Designing a minibinder against a DinB superfamily protein

The target is a DinB superfamily protein from Mucisphaera calidilacus.

Target sequence: MLAEFKQTLLTGWNANGDYAQRLVADLKEDQWTHQPGPGMNHPAWVLAHLTAYLDVLEQLLTGGTPADPKDHPFGMQSKPESDLGIYGTPEALVAAYVKGHEAVAGALENADEAAIQRAMPIERWTGRFPKVGDLLGYVMLVHEATHLGQLSAWRRVQGLPSV

Starting binder sequence: SKEERIEELIQEINIQALQIEGFLQGFYYYANPGGGSIPFDKDDVRYLELLFEVLRSTMKELIEVLEEED

All structures and binding effects described here are computed, and none has been measured.

1. F27M/Y30F is predicted to impair binding severely relative to the starting design, which remains the template, meaning the best design so far. Binder F27 lies against target G149, S152, A153 and R156, while binder Y30, in the loop, hydrogen-bonds to target N41. The replacements remove one aromatic ring and one hydroxyl. The variant cannot be placed reliably on the target, and either loss could be responsible.

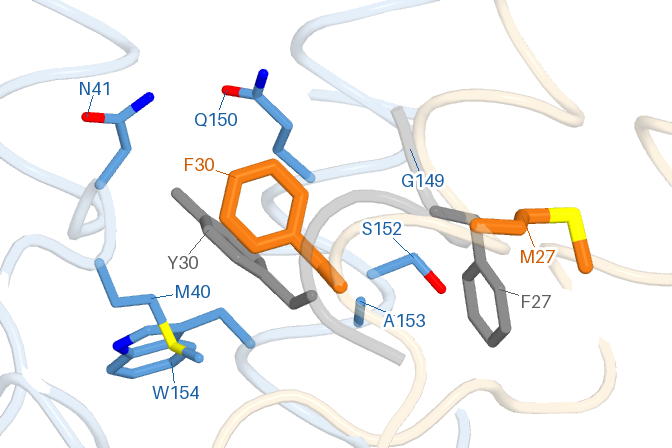
F27M/Y30F overlaid on the template's pose near target N41, G149 and A153, with old side chains gray, new ones orange and target residues blue. In every panel, a dashed line is a polar contact in that particular model; the description keeps to bonds found in a majority of the models.

2. P39F/L51F underperforms badly in silico. Binder P39 in the loop only grazes target R156, as binder L51 in helix 2 does target A15. No dependable complex emerges, and such marginal contacts do not explain why. Lost loop rigidity or crowding by a new ring are possibilities.

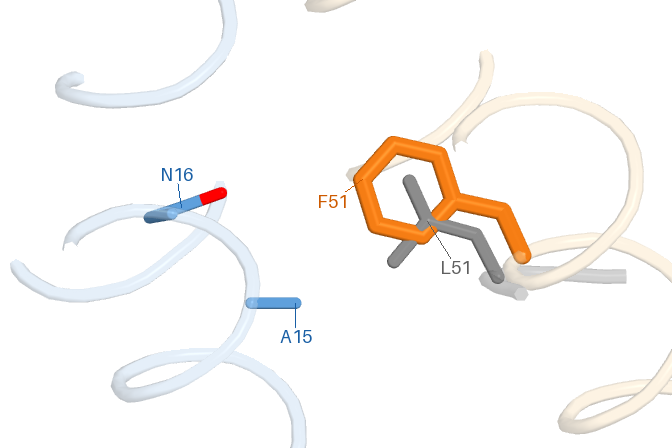
L51F overlaid on the template's pose, beside target A15 and N16.

3. I38D/D43Y is expected to be a much weaker binder. In the template, binder I38 leans against target R156, and binder D43 hydrogen-bonds to the backbone of target V163. The variant's binding geometry is uncertain. A charge replacing a nonpolar contact, or a bulky ring replacing a small acid, might unsettle this region.

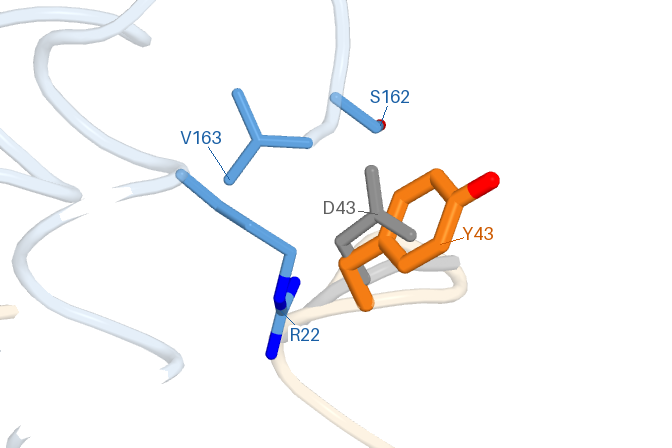
D43Y with target R22, S162 and V163.

4. R5Y/E8L outperforms the template by a wide margin in silico, and both replacements are carried forward. Early in helix 1, binder R5 forms a salt bridge with target E4, but binder E8, which touches target M1, puts a negative charge near that same acid. Afterward, Y5 rests against target M1 and E4, and L8 against M1, E4 and F5. Broader nonpolar contact and less repulsion plausibly outweigh the lost salt bridge, though the two contributions cannot be separated.

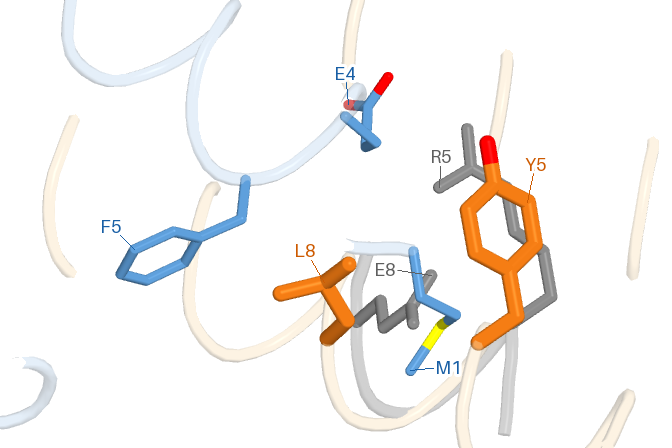
R5Y/E8L with target M1, E4 and F5.

5. F23Q/N32Y is expected to hurt greatly. Binder F23 in helix 1 nestles among target Y19, A145, L148, G149 and S152, whereas binder N32 in the loop hardly reaches target V157. The variant has no trustworthy placement. Polar glutamine seems a poor match for the largely nonpolar site around F23, but N32Y may contribute.

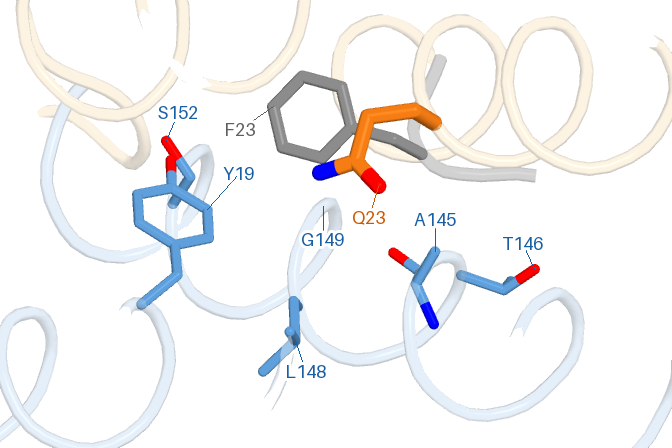
F23Q overlaid on the template's pose, among target Y19, A145, L148 and G149.

6. With F23A/Y47I, binding is predicted to be severely impaired. Alanine removes the ring at binder position 23. In helix 2, isoleucine replaces a tyrosine that contacts target A15 and Y19 and hydrogen-bonds to target N16. The complex cannot be modelled with confidence, perhaps because both rings bordering target Y19 disappear together.

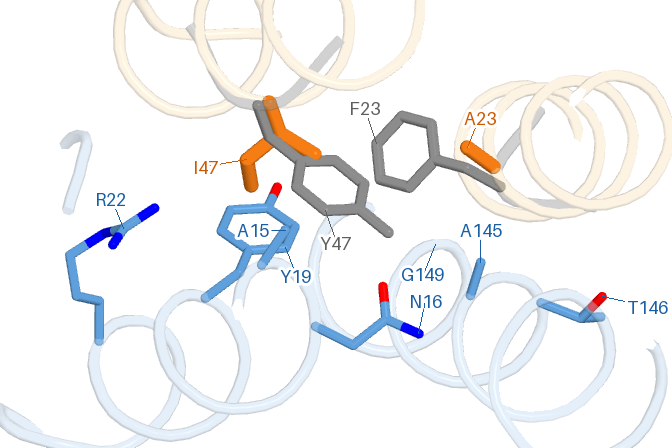
F23A/Y47I overlaid on the template's pose, near target A15, N16, Y19 and A145.

7. I15M/Y30K underperforms heavily in silico. Binder I15 in helix 1 sits against target G137 and L141, and binder Y30 against target M40, N41 and Q150. Both become more flexible, and position 30 exchanges its ring for a positive charge. Either change could loosen the fit, but there is no reliable structure to check.

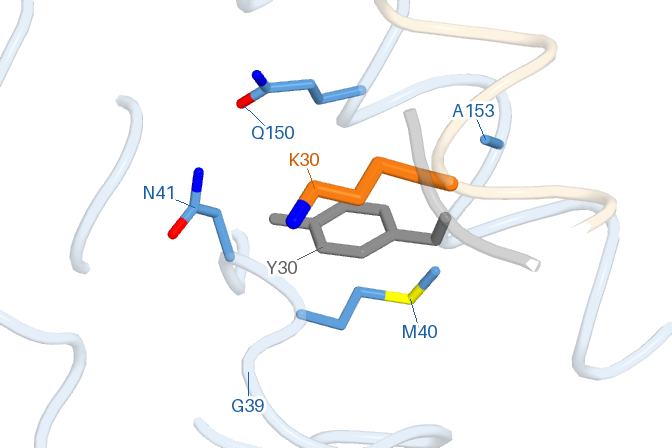
Y30K with target M40, N41 and Q150.

8. I15F/Y30F is expected to be a weaker binder. Binder F15 still meets target G137 but trades L141 for Y138. Binder F30 stays against target M40, N41 and Q150, without tyrosine's hydrogen bonds to N41. Binder I38 also loses target V157. The cost may come from the missing hydroxyl, the shifted packing at position 15, or both.

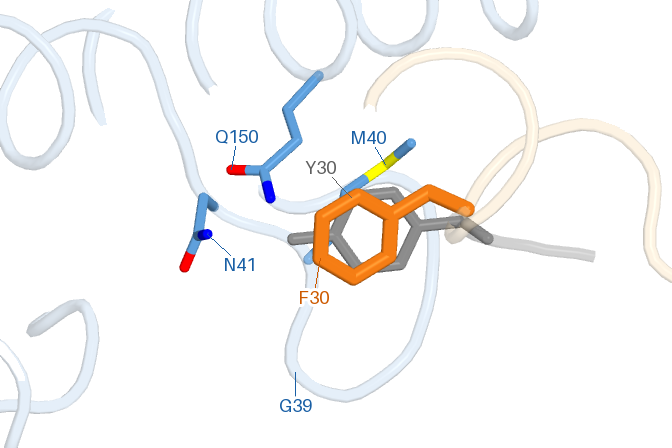
Y30F with target G39, M40, N41 and Q150.

9. Q19T/Y47F is predicted to impair binding. Binder Q19 in helix 1 hydrogen-bonds to target N16 and the backbone of G12, whereas the shorter threonine only touches target L141 and V142. Binder F47 retains target A15 and Y19 and adds L148, but gives up its own bond to N16. Leaving target N16 without either partner is a plausible cause.

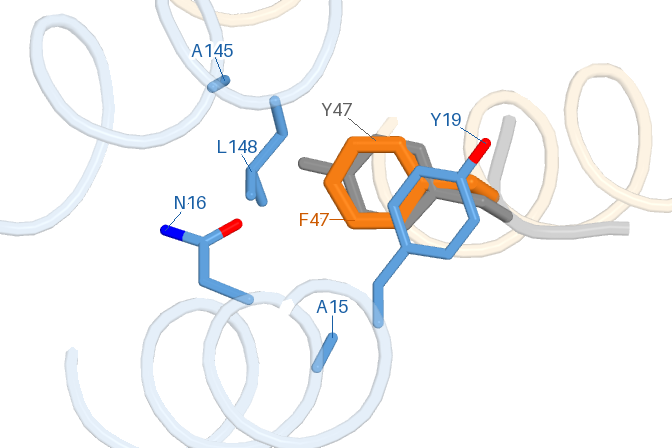
Y47F with target A15, N16, Y19 and L148.

10. E12L/Y47F is predicted to improve binding and becomes the template. Binder E12 in helix 1 hydrogen-bonds to target T8 but lies near the like-charged target E4. Leucine gives up that bond, removes the repulsion and contacts target E4, F5 and T8. Binder F47 touches target A15, N16 and Y19 without a hydrogen bond. Since round 9 shares Y47F, the difference points to gaining L12, keeping binder Q19, or both. The effect of Y47F alone is unknown.

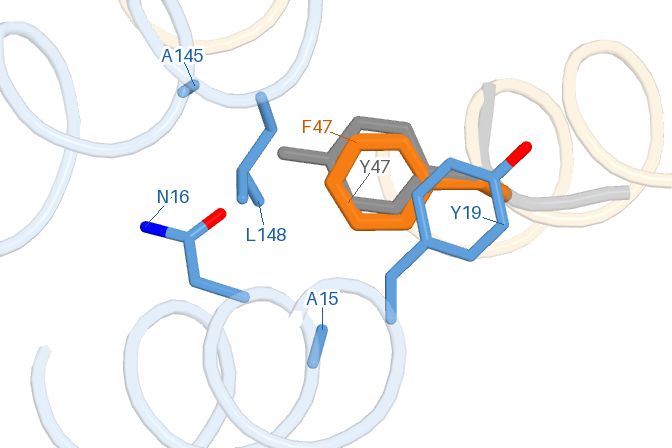
Y47F beside target A15, N16, Y19 and A145.

11. F27H/D41Q is expected to help, and both replacements join the template. Binder H27 keeps a flat ring against target G149, S152 and A153 but no longer reaches R156. In the loop, binder Q41 still touches target R156, losing aspartate's salt bridge to it and hydrogen bond to target S162. Meanwhile, binder D43 switches its salt bridge from target R22 to R156, and binder P33 and I38 gain contact with target V157 and A153, respectively. This rearrangement may more than repay the losses.

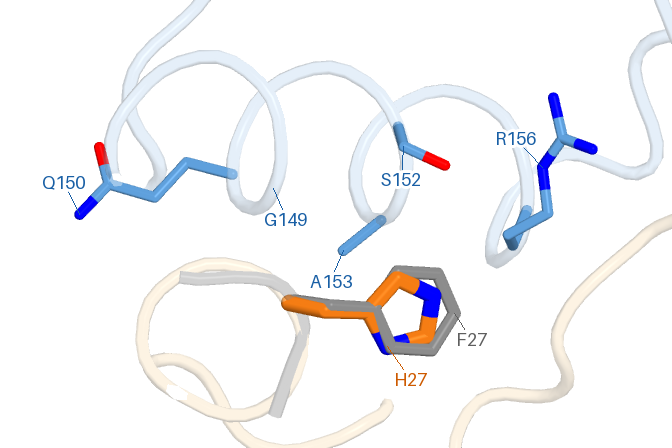
F27H with target G149, S152, A153 and R156.

12. Y30T/P33I leaves predicted binding about unchanged, so the template stays. Binder T30 loses the hydrogen bonds to target N41 but keeps M40 and Q150 and adds A153 and W154. Binder position 33 moves from target P36 and V157 to G37, P38 and M40. The new packing may offset the lost bonds, suggesting that the loop has more than one workable arrangement.

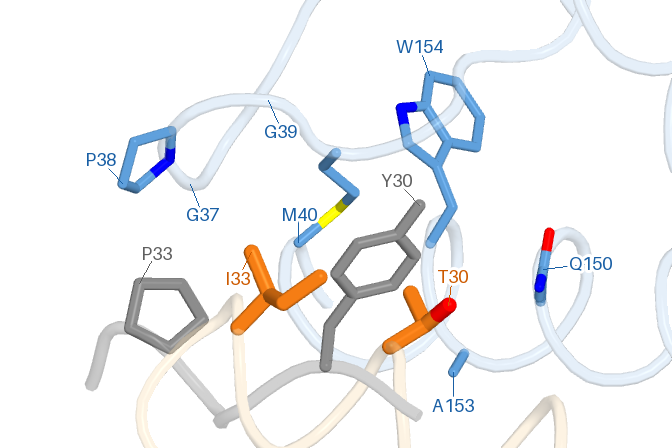
Y30T/P33I with target G37, P38, M40, Q150 and W154.

13. G22S/D43E underperforms in silico. Binder G22 in helix 1 makes a backbone hydrogen bond to target T146, while serine simply presses against target V142 and T146. Binder E43 stays by target S162 and V163 but loses the R156 salt bridge, the V163 hydrogen bond and contact with Y19. Glutamate preserves the charge, yet its extra methylene may misplace the carboxylate. Either replacement could account for the decline.

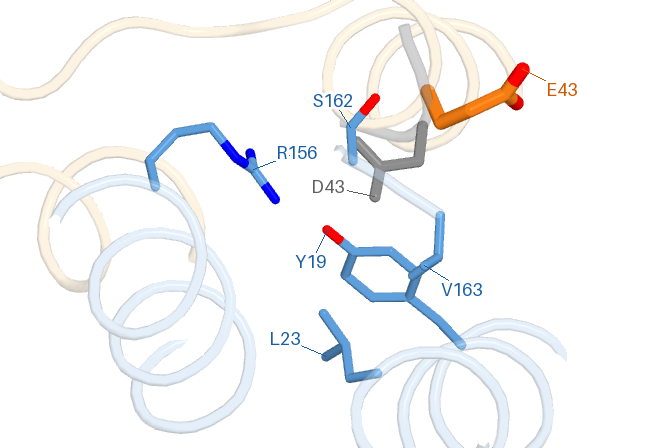
D43E with target Y19, R156, S162 and V163.

14. L8Y/N32V is expected to be a far weaker binder. Binder L8 fits against target M1 and F5, while binder N32 only skims target V157. No credible bound arrangement is found. Tyrosine may be too large for the first site, or branched valine may disfavor a loop shape that asparagine permits.

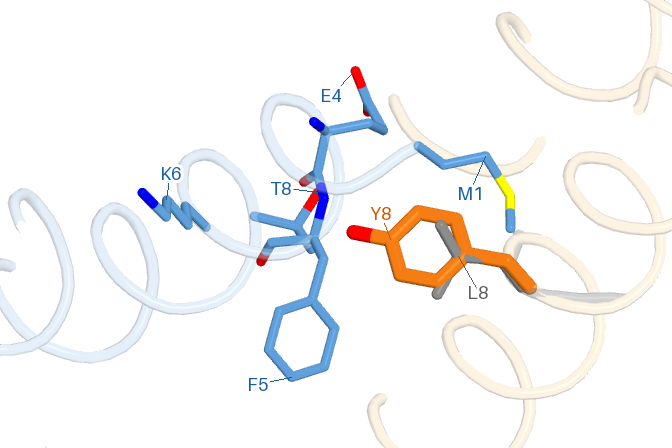
L8Y overlaid on the template's pose, near target M1, E4 and F5.

15. I38K/D43E is predicted to impair binding sharply. Binder I38 contacts target A153, R156 and V157, but lysine scarcely engages this patch and brings a positive charge toward the arginine. Binder E43 again lacks the salt bridge to target R156, and binder D44 loses its bridge too. The larger drop than in round 13 suggests a cost from lysine, although no variant isolates it.

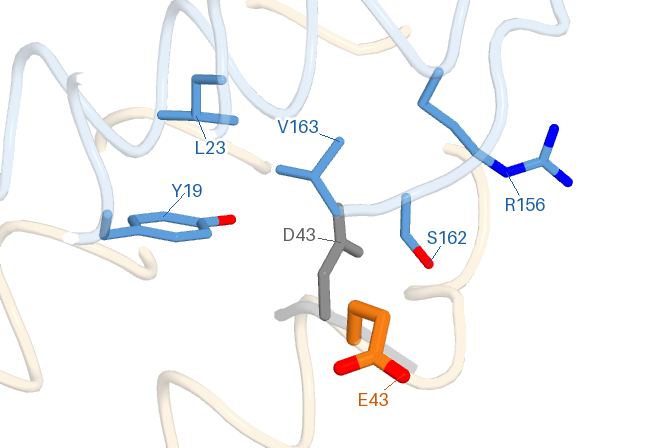
D43E beside target Y19, L23, R156 and V163.

16. Y30V/L50I is expected to hurt substantially. Binder V30 touches target M40, Q150 and A153 but forfeits the N41 hydrogen bonds. In helix 2, binder I50 retains little of leucine's contact with target A15. Binder P33 and I38 also lose target V157 and A153, respectively. Similarly sized threonine is tolerated alongside P33I in round 12, so a small residue at position 30 is probably not the whole explanation.

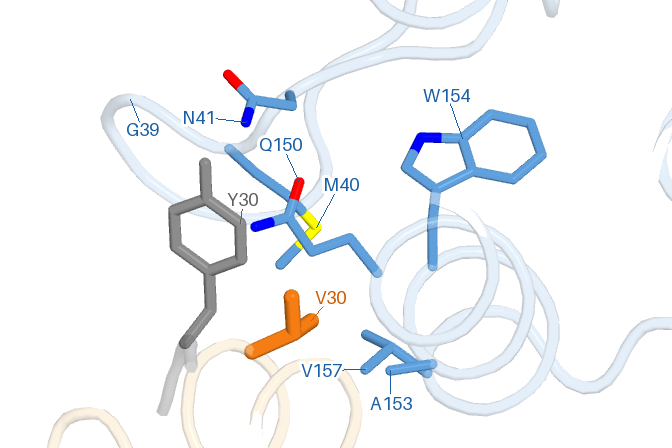
Y30V with target M40, N41, Q150 and A153.

17. F23Q/Y30W falls far short of the template in silico. Binder Q23 makes only glancing contact with the site that phenylalanine fills, and neighboring G22 loses its hydrogen bond to target T146. Binder W30 covers target M40, N41 and Q150 without hydrogen-bonding to N41. As in round 5, poor filling at position 23 is a likely contributor.

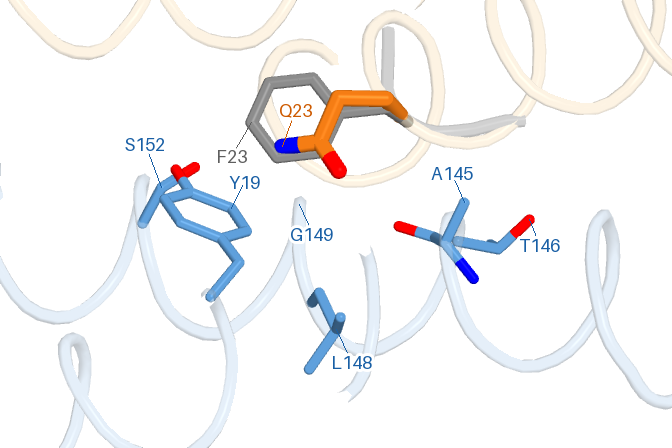
F23Q with target Y19, A145, T146, L148 and G149.

18. For G26S/N32Y, the prediction is greatly impaired binding. Binder G26 in helix 1 approaches closely enough for a backbone-to-backbone hydrogen bond with target Q150. Serine instead bonds to the backbone of target T146 and touches G149 and Q150, while binder Q19 loses its bond to target G12. The added side chain may displace the helix. Binder Y32 remains marginal to target V157, but an effect on loop shape cannot be excluded.

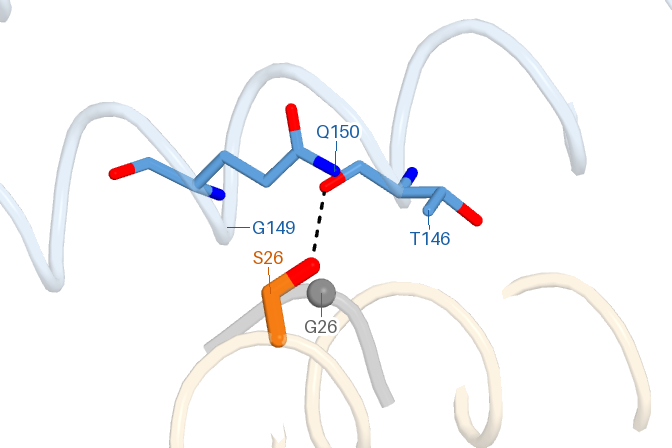
G26S with target T146, G149 and Q150.

19. L12M/F23L is expected to be a much weaker binder. Binder M12 keeps target T8 but loses E4 and F5, and binder L23 only brushes the surface around target Y19, A145 and G149. Both replacements are nonpolar, so the result suggests that shape matters as well as hydrophobicity at one or both sites.

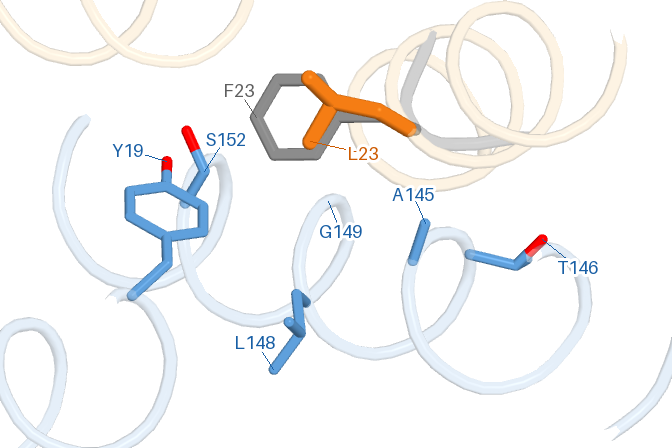
F23L with target Y19, A145, L148 and G149.

The best design overall is the template from round 11, carrying R5Y/E8L/E12L/F27H/D41Q/Y47F. It is expected to be a far stronger binder than the starting design, and its interface is modelled with confidence.

Final binder sequence: SKEEYIELLIQLINIQALQIEGFLQGHYYYANPGGGSIPFQKDDVRFLELLFEVLRSTMKELIEVLEEED

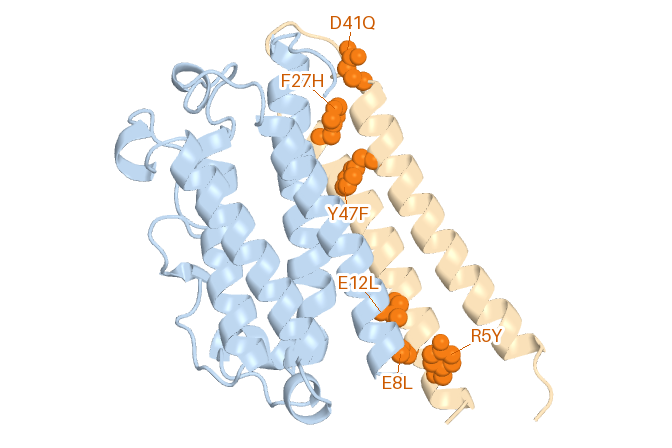
The final complex, with the target pale blue, the binder pale orange and side chains that differ from the start as orange spheres.

The predictions favor uncharged packing residues early in helix 1, with binder Y5, L8 and L12 covering target M1, E4, F5 and T8. Further along, they favor keeping binder I15 against target L141, a long polar Q19 to reach target G12 and N16, and aromatic F23 in the site around target Y19 and G149. Glycine appears to suit binder positions 22 and 26, where the backbone itself meets the target, and a histidine ring fits at 27.

In the binder's loop, the favored arrangement has Y30 hydrogen-bonding to target N41, although T30 with I33 does about as well, and nonpolar I38 against target A153, R156 and V157. In helix 2, the short acids D43 and D44 pair with target R156, while binder F47 and L50 supply nonpolar contact around target A15.

The predictions argue against acids at binder positions 8 and 12, a nonaromatic residue at 23, serine at 22 or 26, charge at 38 and a longer side chain at 43. Replacements of binder N32 also appear only in much poorer variants, despite its slight contact. Because every round pairs two replacements, these preferences for single positions remain inferences.